Designing an antibody Fv against a Lewinellaceae bacteriocin immunity protein

An exposed methionine sits where a helix gives way to an acidic loop in this bacteriocin immunity protein from Lewinellaceae, and the starting antibody Fv closed around it. All complexes described here were modelled, so both the structures and the binding outcomes are predictions rather than measurements.

Target sequence: MSINEILQAQFLEVVENQLRMDDPAETRLTLERLEQAGYSRQDSKKMISACVAVAIADTLSSNEPFDEARYIKNLNRLPDLPE

Starting Fv: VH: QVQLVQSGAEVKKPGASVKVSCKASGFTFTDYRIHWVRQAPGQRLEWMGWIRPSSGKTIYDAKFQGRVTITRDTSASTAYMELSSLRSEDTAVYYCARSNNYILIFQVWGQGTLVTVSS VL: DIVMTQSPDSLAVSLGERATINCKSSQSFSPDDGESISVAWYQQKPGQPPKLLIYWNVFRYSGVPDRFSGSGSGTDFTLTISSLQAEDVAVYYCKQNSVSNTFGGGTKVEIK

Here is the predicted structure of the unmutated complex.
């Protein structure tokens, strides 16, 4: 498994944990919105995981927090690419 | 310096409650999640629950549901764990630990607080 | 609930030799029958809190010596110390990074 495949799997795990915790609620609401717009559950989770990737600082071991405001902003932009 | 500093050791009788504090410094308290983890002598680490300091939202492990209460005071950058109806098997070192929100990796740990429950 | 099982319970290794610690989860965790269990590895010395070594199976945390490495996928994970040093005497724990935050039972590493 390549480093990129490992990272993708971990970003998806973050999405799964958010859904299980219902925290933040915006992740569930975005998943529901994308599914209603016709995207599969799998593709919707993948798009959300790209927002996770952007919200995490480049150095995942750093002392930087998860960027909540950026995450929620990018969720609202989906299916447009996160910024 | 990023750190978590816990309150001192406690000796309690069965049936009592204990409240352990965990003061954060060197980082923005409301940007992270605080977990509580205990370790009985010679036993594995047991996760008890977490609090999101920004909202006060908590989740507890089922084993502790009903006996544990995790709170925080954002103005003091301090989290608290209260465990009620103490029994001898609650004798343990209690740790607080910090993670990023949604990334459940415990990067920073408090020094631990020994709670001894004996008659 | 996911159970994390470590082996061996204890391990004696000569200085400069390789130490290998295994961790197995009771099940794969994925909504699509994948194997997206991520683990972290912690070191704990007597009287000290745990210290993070490896996160997301393979990534060394900042300041951790490169003799520590993690590997594995699916349900089977490994922590390797390529050349054991005296300061590496400790108990090592794996932890799965789901909402249950389950720790393994620990592996005590000693010098032979």
């Amino acid at each position: 498994m390549s480093i990129n495949e490992i990272l993708q799997a971990q970003f998806l795990e973050v999405v799964e944990n958010q859904l299980r915790m219902d925290d933040p609620a915006e992740t569930r609401l975005t998943l529901e919105r994308l599914e209603q717009a016709g995207y599969s559950r799998q593709d919707s989770k993948k798009m959300i995981s790209a927002c996770v990737a952007v919200a995490i600082a480049d150095t995942l071991s750093s002392n930087e927090p998860f960027d909540e405001a950026r995450y929620i902003k990018n969720l609202n932009r989906l299916p447009d690419l996160p910024e | 310096q990023v750190q978590l500093v816990q309150s001192g050791a406690e000796v309690k009788k069965p049936g009592a409650s204990v409240k352990v504090s965990c003061k954060a410094s060197g980082f923005t308290f409301t940007d992270y999640r605080i977990h509580w983890v205990r370790q009985a002598p010679g036993q594995r680490l047991e996760w008890m629950g977490w609090i999101r300091p920004s909202s006060g939202k908590t989740i507890y492990d089922a084993k502790f549901q009903g006996r544990v209460t995790i709170t925080r005071d954002t103005s003091a950058s301090t989290a608290y764990m209260e465990l009620s109806s103490l029994r001898s098997e609650d004798t343990a070192v209690y740790y607080c630990a910090r993670s990023n929100n949604y990334i459940l990796i415990f990067q920073v740990w408090g020094q631990g607080t020994l709670v001894t429950v004996s008659s | 609930d996911i159970v994390m099982t470590q082996s061996p319970d204890s391990l004696a290794v000569s200085l400069g030799e390789r130490a290998t610690i295994n961790c197995k989860s009771s099940q794969s965790f994925s909504p699509d029958d994948g194997e997206s269990i991520s683990v972290a590895w912690y070191q704990q010395k007597p009287g000290q809190p745990p210290k993070l070594l490896i996160y997301w199976n393979v990534f060394r945390y900042s300041g951790v010596p490169d003799r520590f490495s993690g590997s594995g996928s699916g349900t089977d994970f490994t922590l390797t110390i390529s050349s054991l040093q005296a300061e590496d005497v400790a108990v090592y724990y794996c932890k799965q990074n789901s909402v249950s935050n389950t720790f393994g039972g620990g592996t005590k590493v000693e010098i032979k």

Residues are numbered sequentially along each chain, not by an antibody scheme. Initially, heavy-chain Trp50 and Ile59 and light-chain Val99 surrounded target Met21. Heavy-chain Arg33 and Arg52 paired with nearby acids, while light-chain Trp56 covered a largely hydrophobic patch between two target helices.

The first candidate, light-chain Ser98Leu, was predicted to be neutral and was not kept. In CDR-L3, serine had grazed target Asn17, whereas leucine rested against Glu13 with no apparent benefit.

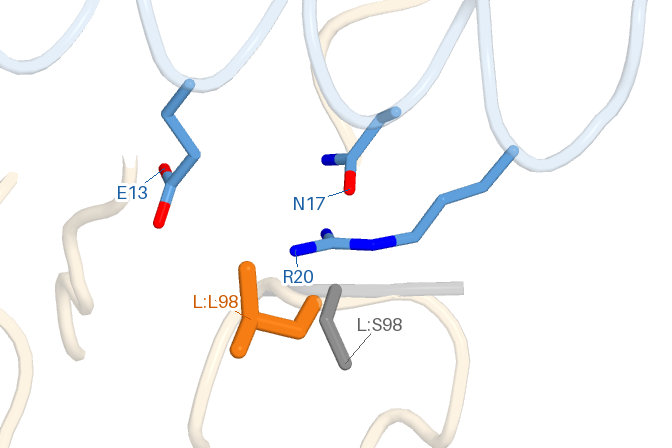
Light-chain Ser98Leu, with the old side chain gray, the new one orange and target Glu13, Asn17 and Arg20 blue. Each close-up shows one of several predicted models, with close polar atoms joined by dashes; a bond that most other predictions lack is treated as absent in the text.

Heavy-chain Gln107Asn with light-chain Ser38His was predicted to be strongly deleterious. The small CDR-L1 serine had hydrogen-bonded to target Gln10 and Glu13, while the CDR-H3 glutamine was peripheral. A ring may not fit in the serine's place, but the complex could not be modelled reliably enough to tell.

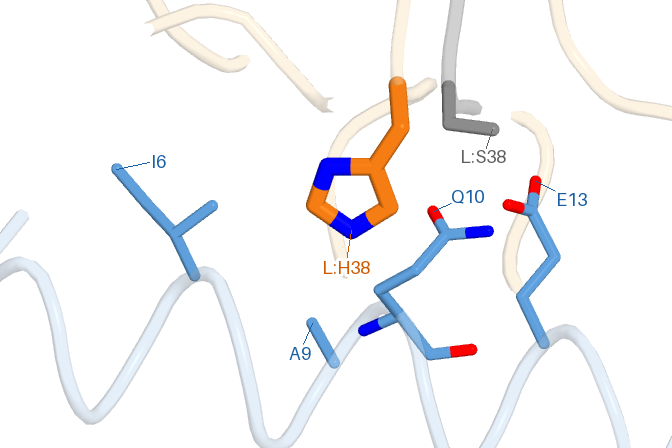
Light-chain Ser38His beside target Ile6, Ala9, Gln10 and Glu13.

The modelled interface deteriorated with heavy-chain Arg52Tyr/Arg98Gln. Arg52 in CDR-H2 had formed salt bridges with target Asp23 and Glu68, and Arg98 in CDR-H3 had hydrogen-bonded to target Asn63. Losing positive charge beside the acids is a plausible cause, although no dependable binding arrangement emerged.

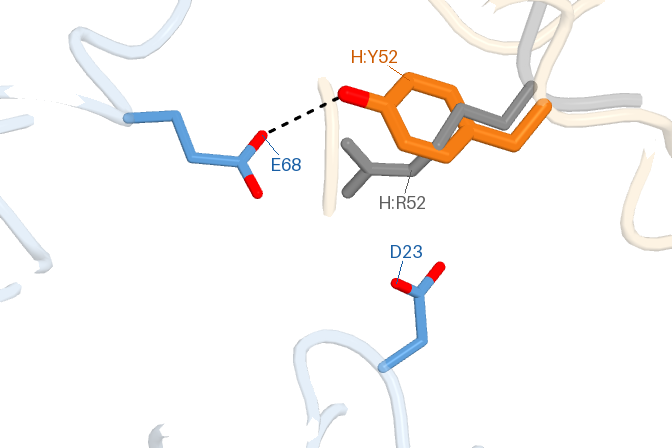
Heavy-chain Arg52Tyr beside target Asp23 and Glu68.

Heavy-chain Asp31Trp/Tyr102His was predicted to be harmless but was not adopted. In CDR-H1, tryptophan lay on target Pro65 as aspartate had. In CDR-H3, histidine preserved much of tyrosine's packing and its hydrogen bond to target Glu68, adding one to Gln18.

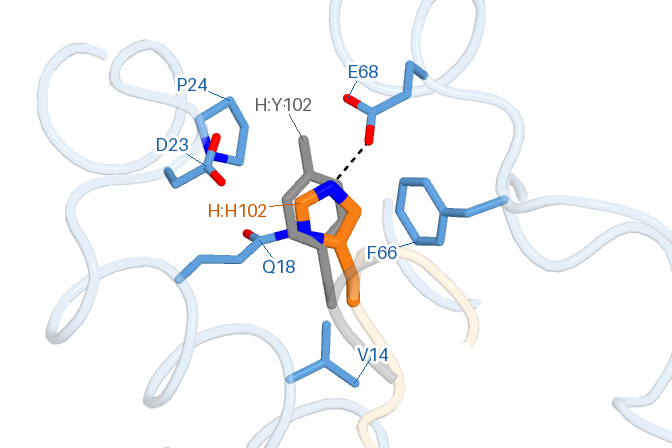
Heavy-chain Tyr102His among target Gln18, Pro24, Phe66 and Glu68.

Combining heavy-chain Tyr32Leu/Tyr102Asp with light-chain Ile37Thr was predicted to be very harmful. Both tyrosines had packed against target loops, whereas the isoleucine only brushed target Glu13. The new aspartate may have been repelled by target Asp23 and Glu68, but the Fv's placement was uncertain and no single change can be blamed.

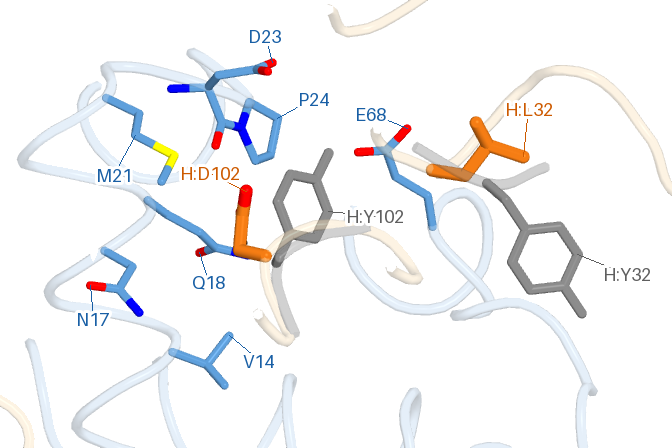
Heavy-chain Tyr32Leu/Tyr102Asp with target Gln18, Asp23, Pro24 and Glu68.

Heavy-chain Tyr102Gly improved the modelled interface and gave the new working design. The ring's contacts disappeared, but the glycine backbone hydrogen-bonded to target Asn17. Heavy-chain Arg33 also gained a salt bridge to target Glu68, and heavy-chain Asn100 reached target Pro65. Removing the side chain perhaps let CDR-H3 settle more comfortably.

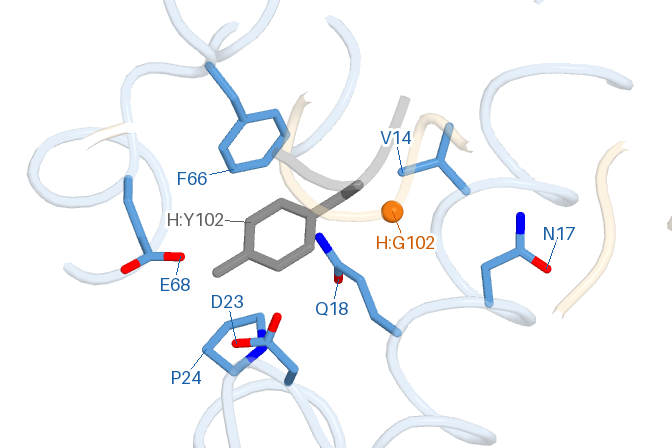
Heavy-chain Tyr102Gly among target Asn17, Gln18, Phe66 and Glu68.

At the same position, heavy-chain Gly102Ile was predicted to be deleterious, so glycine stayed. Isoleucine reached target Val14, Val52, Ile56 and Phe66, but the backbone bond to Asn17 vanished, as did the bridge from heavy-chain Arg33 to target Glu68. Hydrophobic packing apparently did not repay the polar losses.

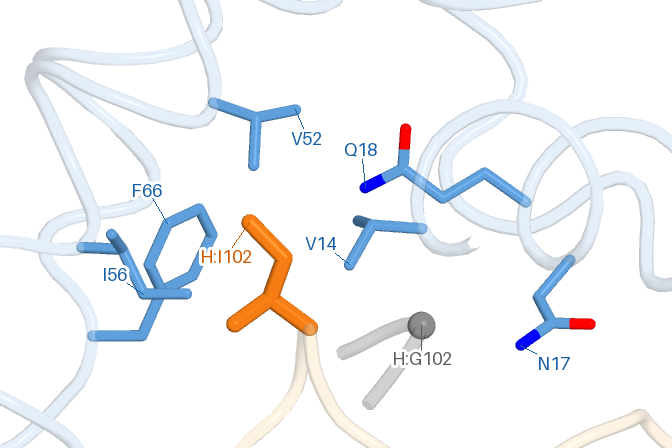
Heavy-chain Gly102Ile among target Val14, Val52, Ile56 and Phe66.

Heavy-chain Gln107His with light-chain Gly34Gln/Ser38Arg was predicted to be harmful. Arginine retained the backbone bond to target Glu13 but lacked serine's side-chain bonds to Gln10 and Glu13. Light-chain Glu35 also lost its salt bridge to target Arg20. The other changed positions hardly met the target, making the arginine a suspect, though an unproven one.

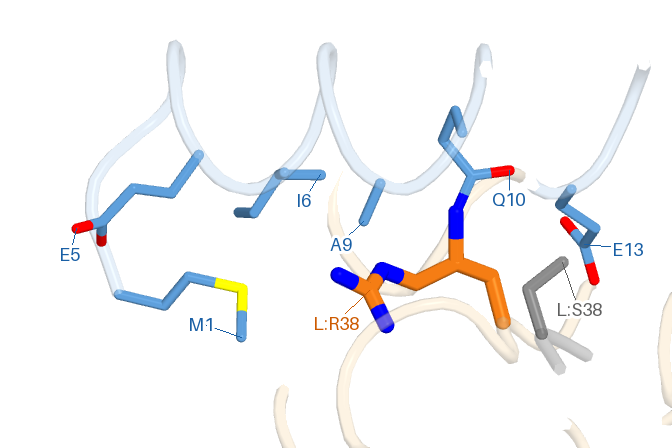
Light-chain Ser38Arg beside target Ile6, Ala9, Gln10 and Glu13.

With heavy-chain Tyr32Leu/Arg33Lys/Asn100Lys, the modelled interface deteriorated sharply. In CDR-H1, leucine lost tyrosine's contact with target Pro65, and lysine bridged only to target Asp23 where arginine had also reached Glu68. The CDR-H3 lysine traded a bond to the backbone of target Phe66 for bonds to those of Thr59, Ser62 and Glu64, possibly shifting the fit along that loop.

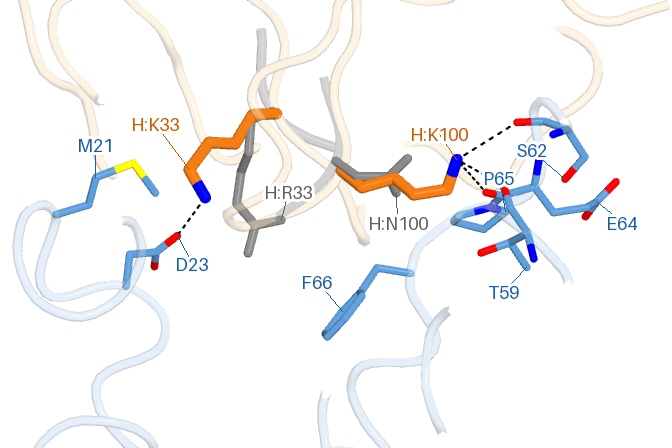
Heavy-chain Arg33Lys/Asn100Lys with target Met21, Asp23, Thr59, Glu64 and Phe66.

Heavy-chain Asp31Ser/Asn101Gln plus light-chain Ser98Arg was predicted to be beneficial, and all three entered the working design. Serine kept the contact with target Pro65 while removing a negative charge near an acidic surface. Glutamine retained the hydrogen bond to target Glu68 and moved from Gln18 toward Asp23 and Pro24. Arginine lay against target Glu13, though close to the like-charged Arg20. Better overall charge matching may explain the gain.

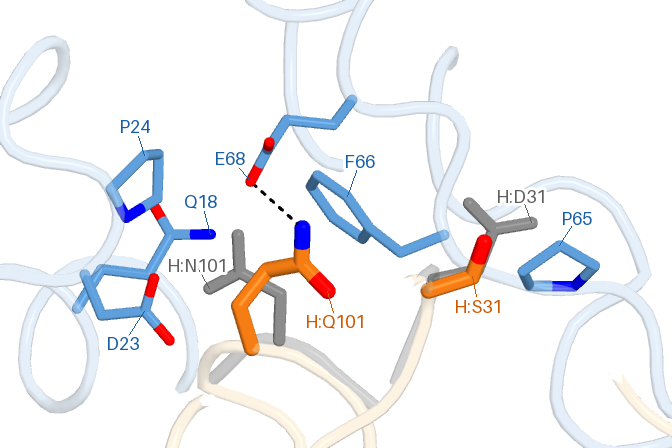
Heavy-chain Asp31Ser/Asn101Gln with target Asp23, Pro24, Pro65, Phe66 and Glu68.

The modelled interface improved with heavy-chain Arg33Tyr/Arg52Lys and light-chain Val99Pro, which were carried forward together. Tyrosine gave up arginine's salt bridges but leaned on target Met21 and hydrogen-bonded to Asp23, while lysine paired with both Asp23 and Glu68. Proline preserved valine's packing on target Asn17, Arg20 and Met21 and may have stiffened CDR-L3. Their separate contributions are unknown.

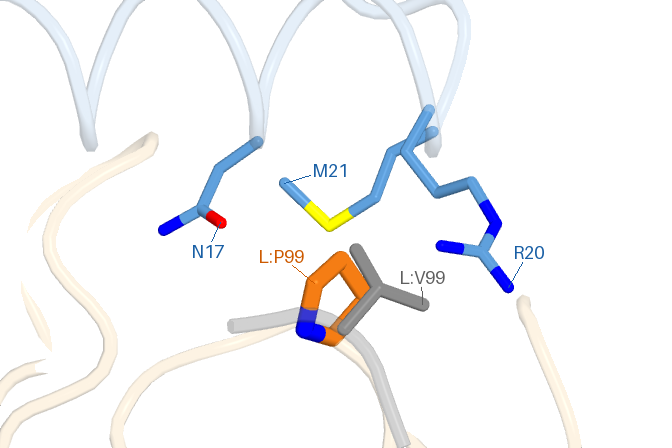
Light-chain Val99Pro beside target Asn17, Arg20 and Met21.

Heavy-chain Gly26Asn left the modelled interface about as good as before and was dropped. This CDR-H1 glycine had only skimmed target Asn63, and asparagine found no lasting partner.

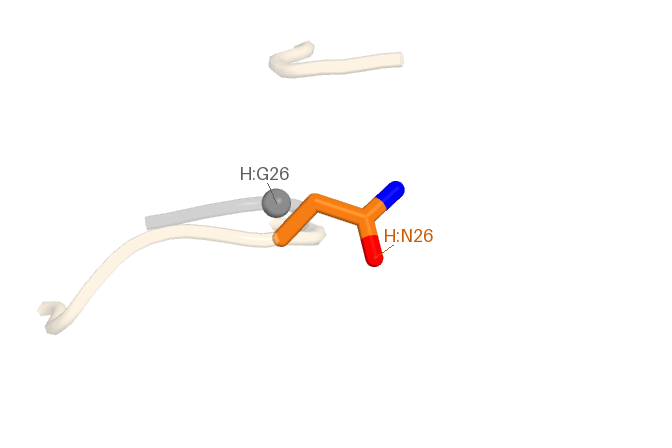
Heavy-chain Gly26Asn, with no target residue near enough to be drawn.

Heavy-chain Ser31Asp with light-chain Ile37His/Arg98Ser was predicted to be deleterious. Aspartate still touched target Pro65, and histidine made only glancing contacts, but serine lost arginine's packing on target Glu13 and its hydrogen bond to Asn17. Both reversions made the Fv more negative, consistent with the charge explanation without proving it.

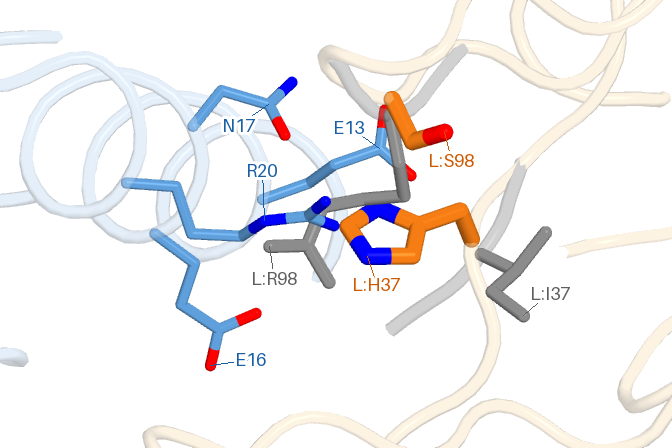
Light-chain Ile37His/Arg98Ser beside target Glu13, Glu16, Asn17 and Arg20.

Heavy-chain Gln107Asp with light-chain Asn101Phe was predicted to be helpful and joined the working design. Neither position engaged the target appreciably before or after, so direct contacts do not explain this. Elsewhere, heavy-chain Asn100 switched its hydrogen bonding from target Phe66 to Thr59 and the Glu64 backbone, suggesting an indirect effect on loop shape.

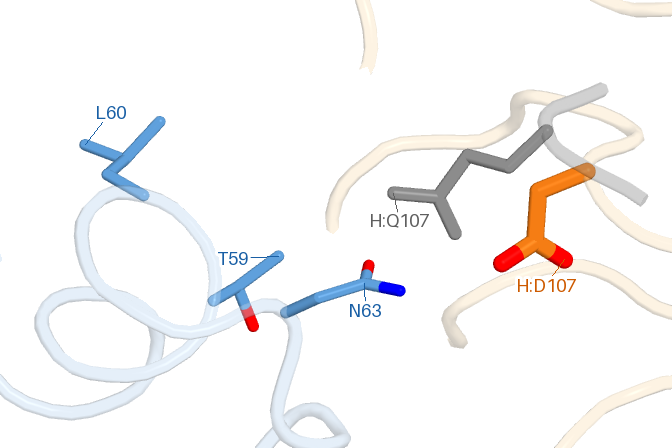
Heavy-chain Gln107Asp near target Thr59, Leu60 and Asn63.

Light-chain Tyr55Val/Pro99Tyr made the modelled interface deteriorate greatly. Valine lost the framework tyrosine's faint contact with target Leu60, while the new CDR-L3 tyrosine still covered target Met21 and made a backbone bond to Asn17. These modest differences do not account for so large an effect.

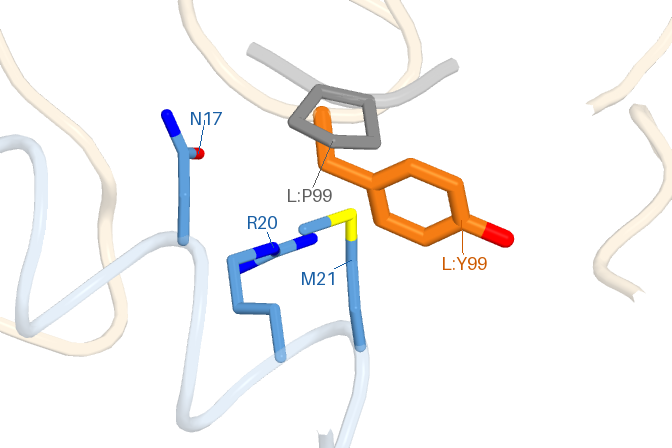
Light-chain Pro99Tyr beside target Asn17, Arg20 and Met21.

Heavy-chain Lys57His/Asn100Ile/Ile103Tyr was predicted to be severely harmful. Histidine lost the CDR-H2 lysine's bonds to the backbone of target Met21 and Asp22. Isoleucine could not reproduce asparagine's hydrogen bonds to target Thr59 and Glu64, and tyrosine touched target Ile56 but no longer Thr59. Losing polar anchors probably contributed.

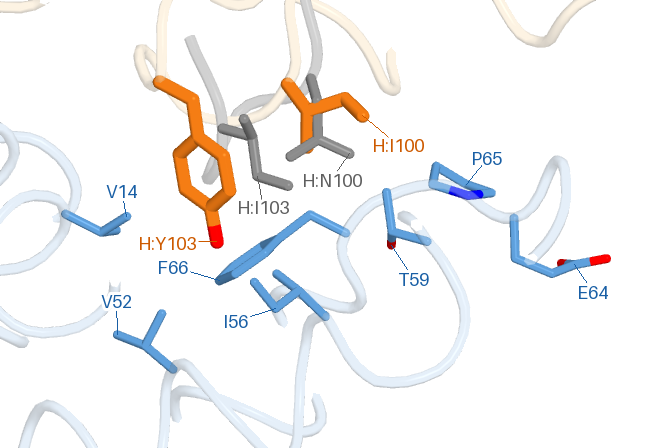
Heavy-chain Asn100Ile/Ile103Tyr among target Ile56, Thr59, Glu64 and Phe66.

The best design overall carried heavy-chain Asp31Ser/Arg33Tyr/Arg52Lys/Asn101Gln/Tyr102Gly/Gln107Asp and light-chain Ser98Arg/Val99Pro/Asn101Phe. Its interface was modelled with confidence and was predicted to be far better than the starting one.

Final Fv: VH: QVQLVQSGAEVKKPGASVKVSCKASGFTFTSYYIHWVRQAPGQRLEWMGWIKPSSGKTIYDAKFQGRVTITRDTSASTAYMELSSLRSEDTAVYYCARSNQGILIFDVWGQGTLVTVSS VL: DIVMTQSPDSLAVSLGERATINCKSSQSFSPDDGESISVAWYQQKPGQPPKLLIYWNVFRYSGVPDRFSGSGSGTDFTLTISSLQAEDVAVYYCKQNRPSFTFGGGTKVEIK

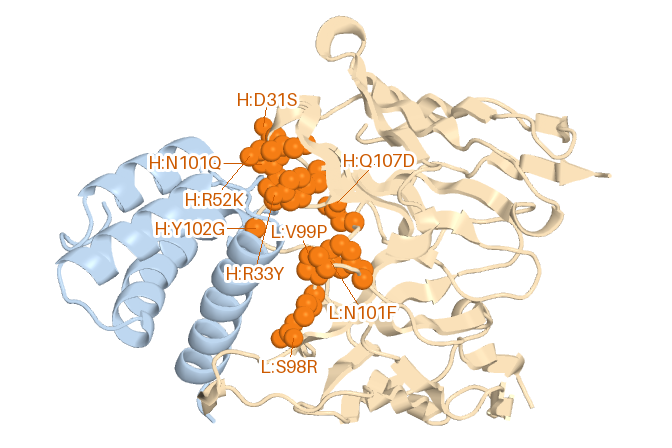
The whole final complex, with the target pale blue, the Fv pale orange and side chains that differ from the start as orange spheres.

Taken together, the predictions favored a binder that enclosed target Met21 with aromatic and aliphatic side chains, here heavy-chain Tyr33, Trp50, Ile59 and Leu104 and light-chain Pro99. Light-chain Trp56 and heavy-chain Ile103 covered the hydrophobic surface around target Ile56. Around this packing, the favored designs kept a positive residue at heavy-chain 52 for target Asp23 and Glu68, hydrogen-bonding side chains at heavy-chain Lys57 and Asn100, and a small polar one at light-chain Ser38.

The clearest single preference was for glycine over tyrosine or isoleucine at heavy-chain 102, even though both larger residues touched more of the target. With less certainty, because the changes came in groups, the predictions argued against bulk at light-chain 38, a large ring at light-chain 99, an acid at heavy-chain 102, and removal of the side chains that bonded to the target's loops.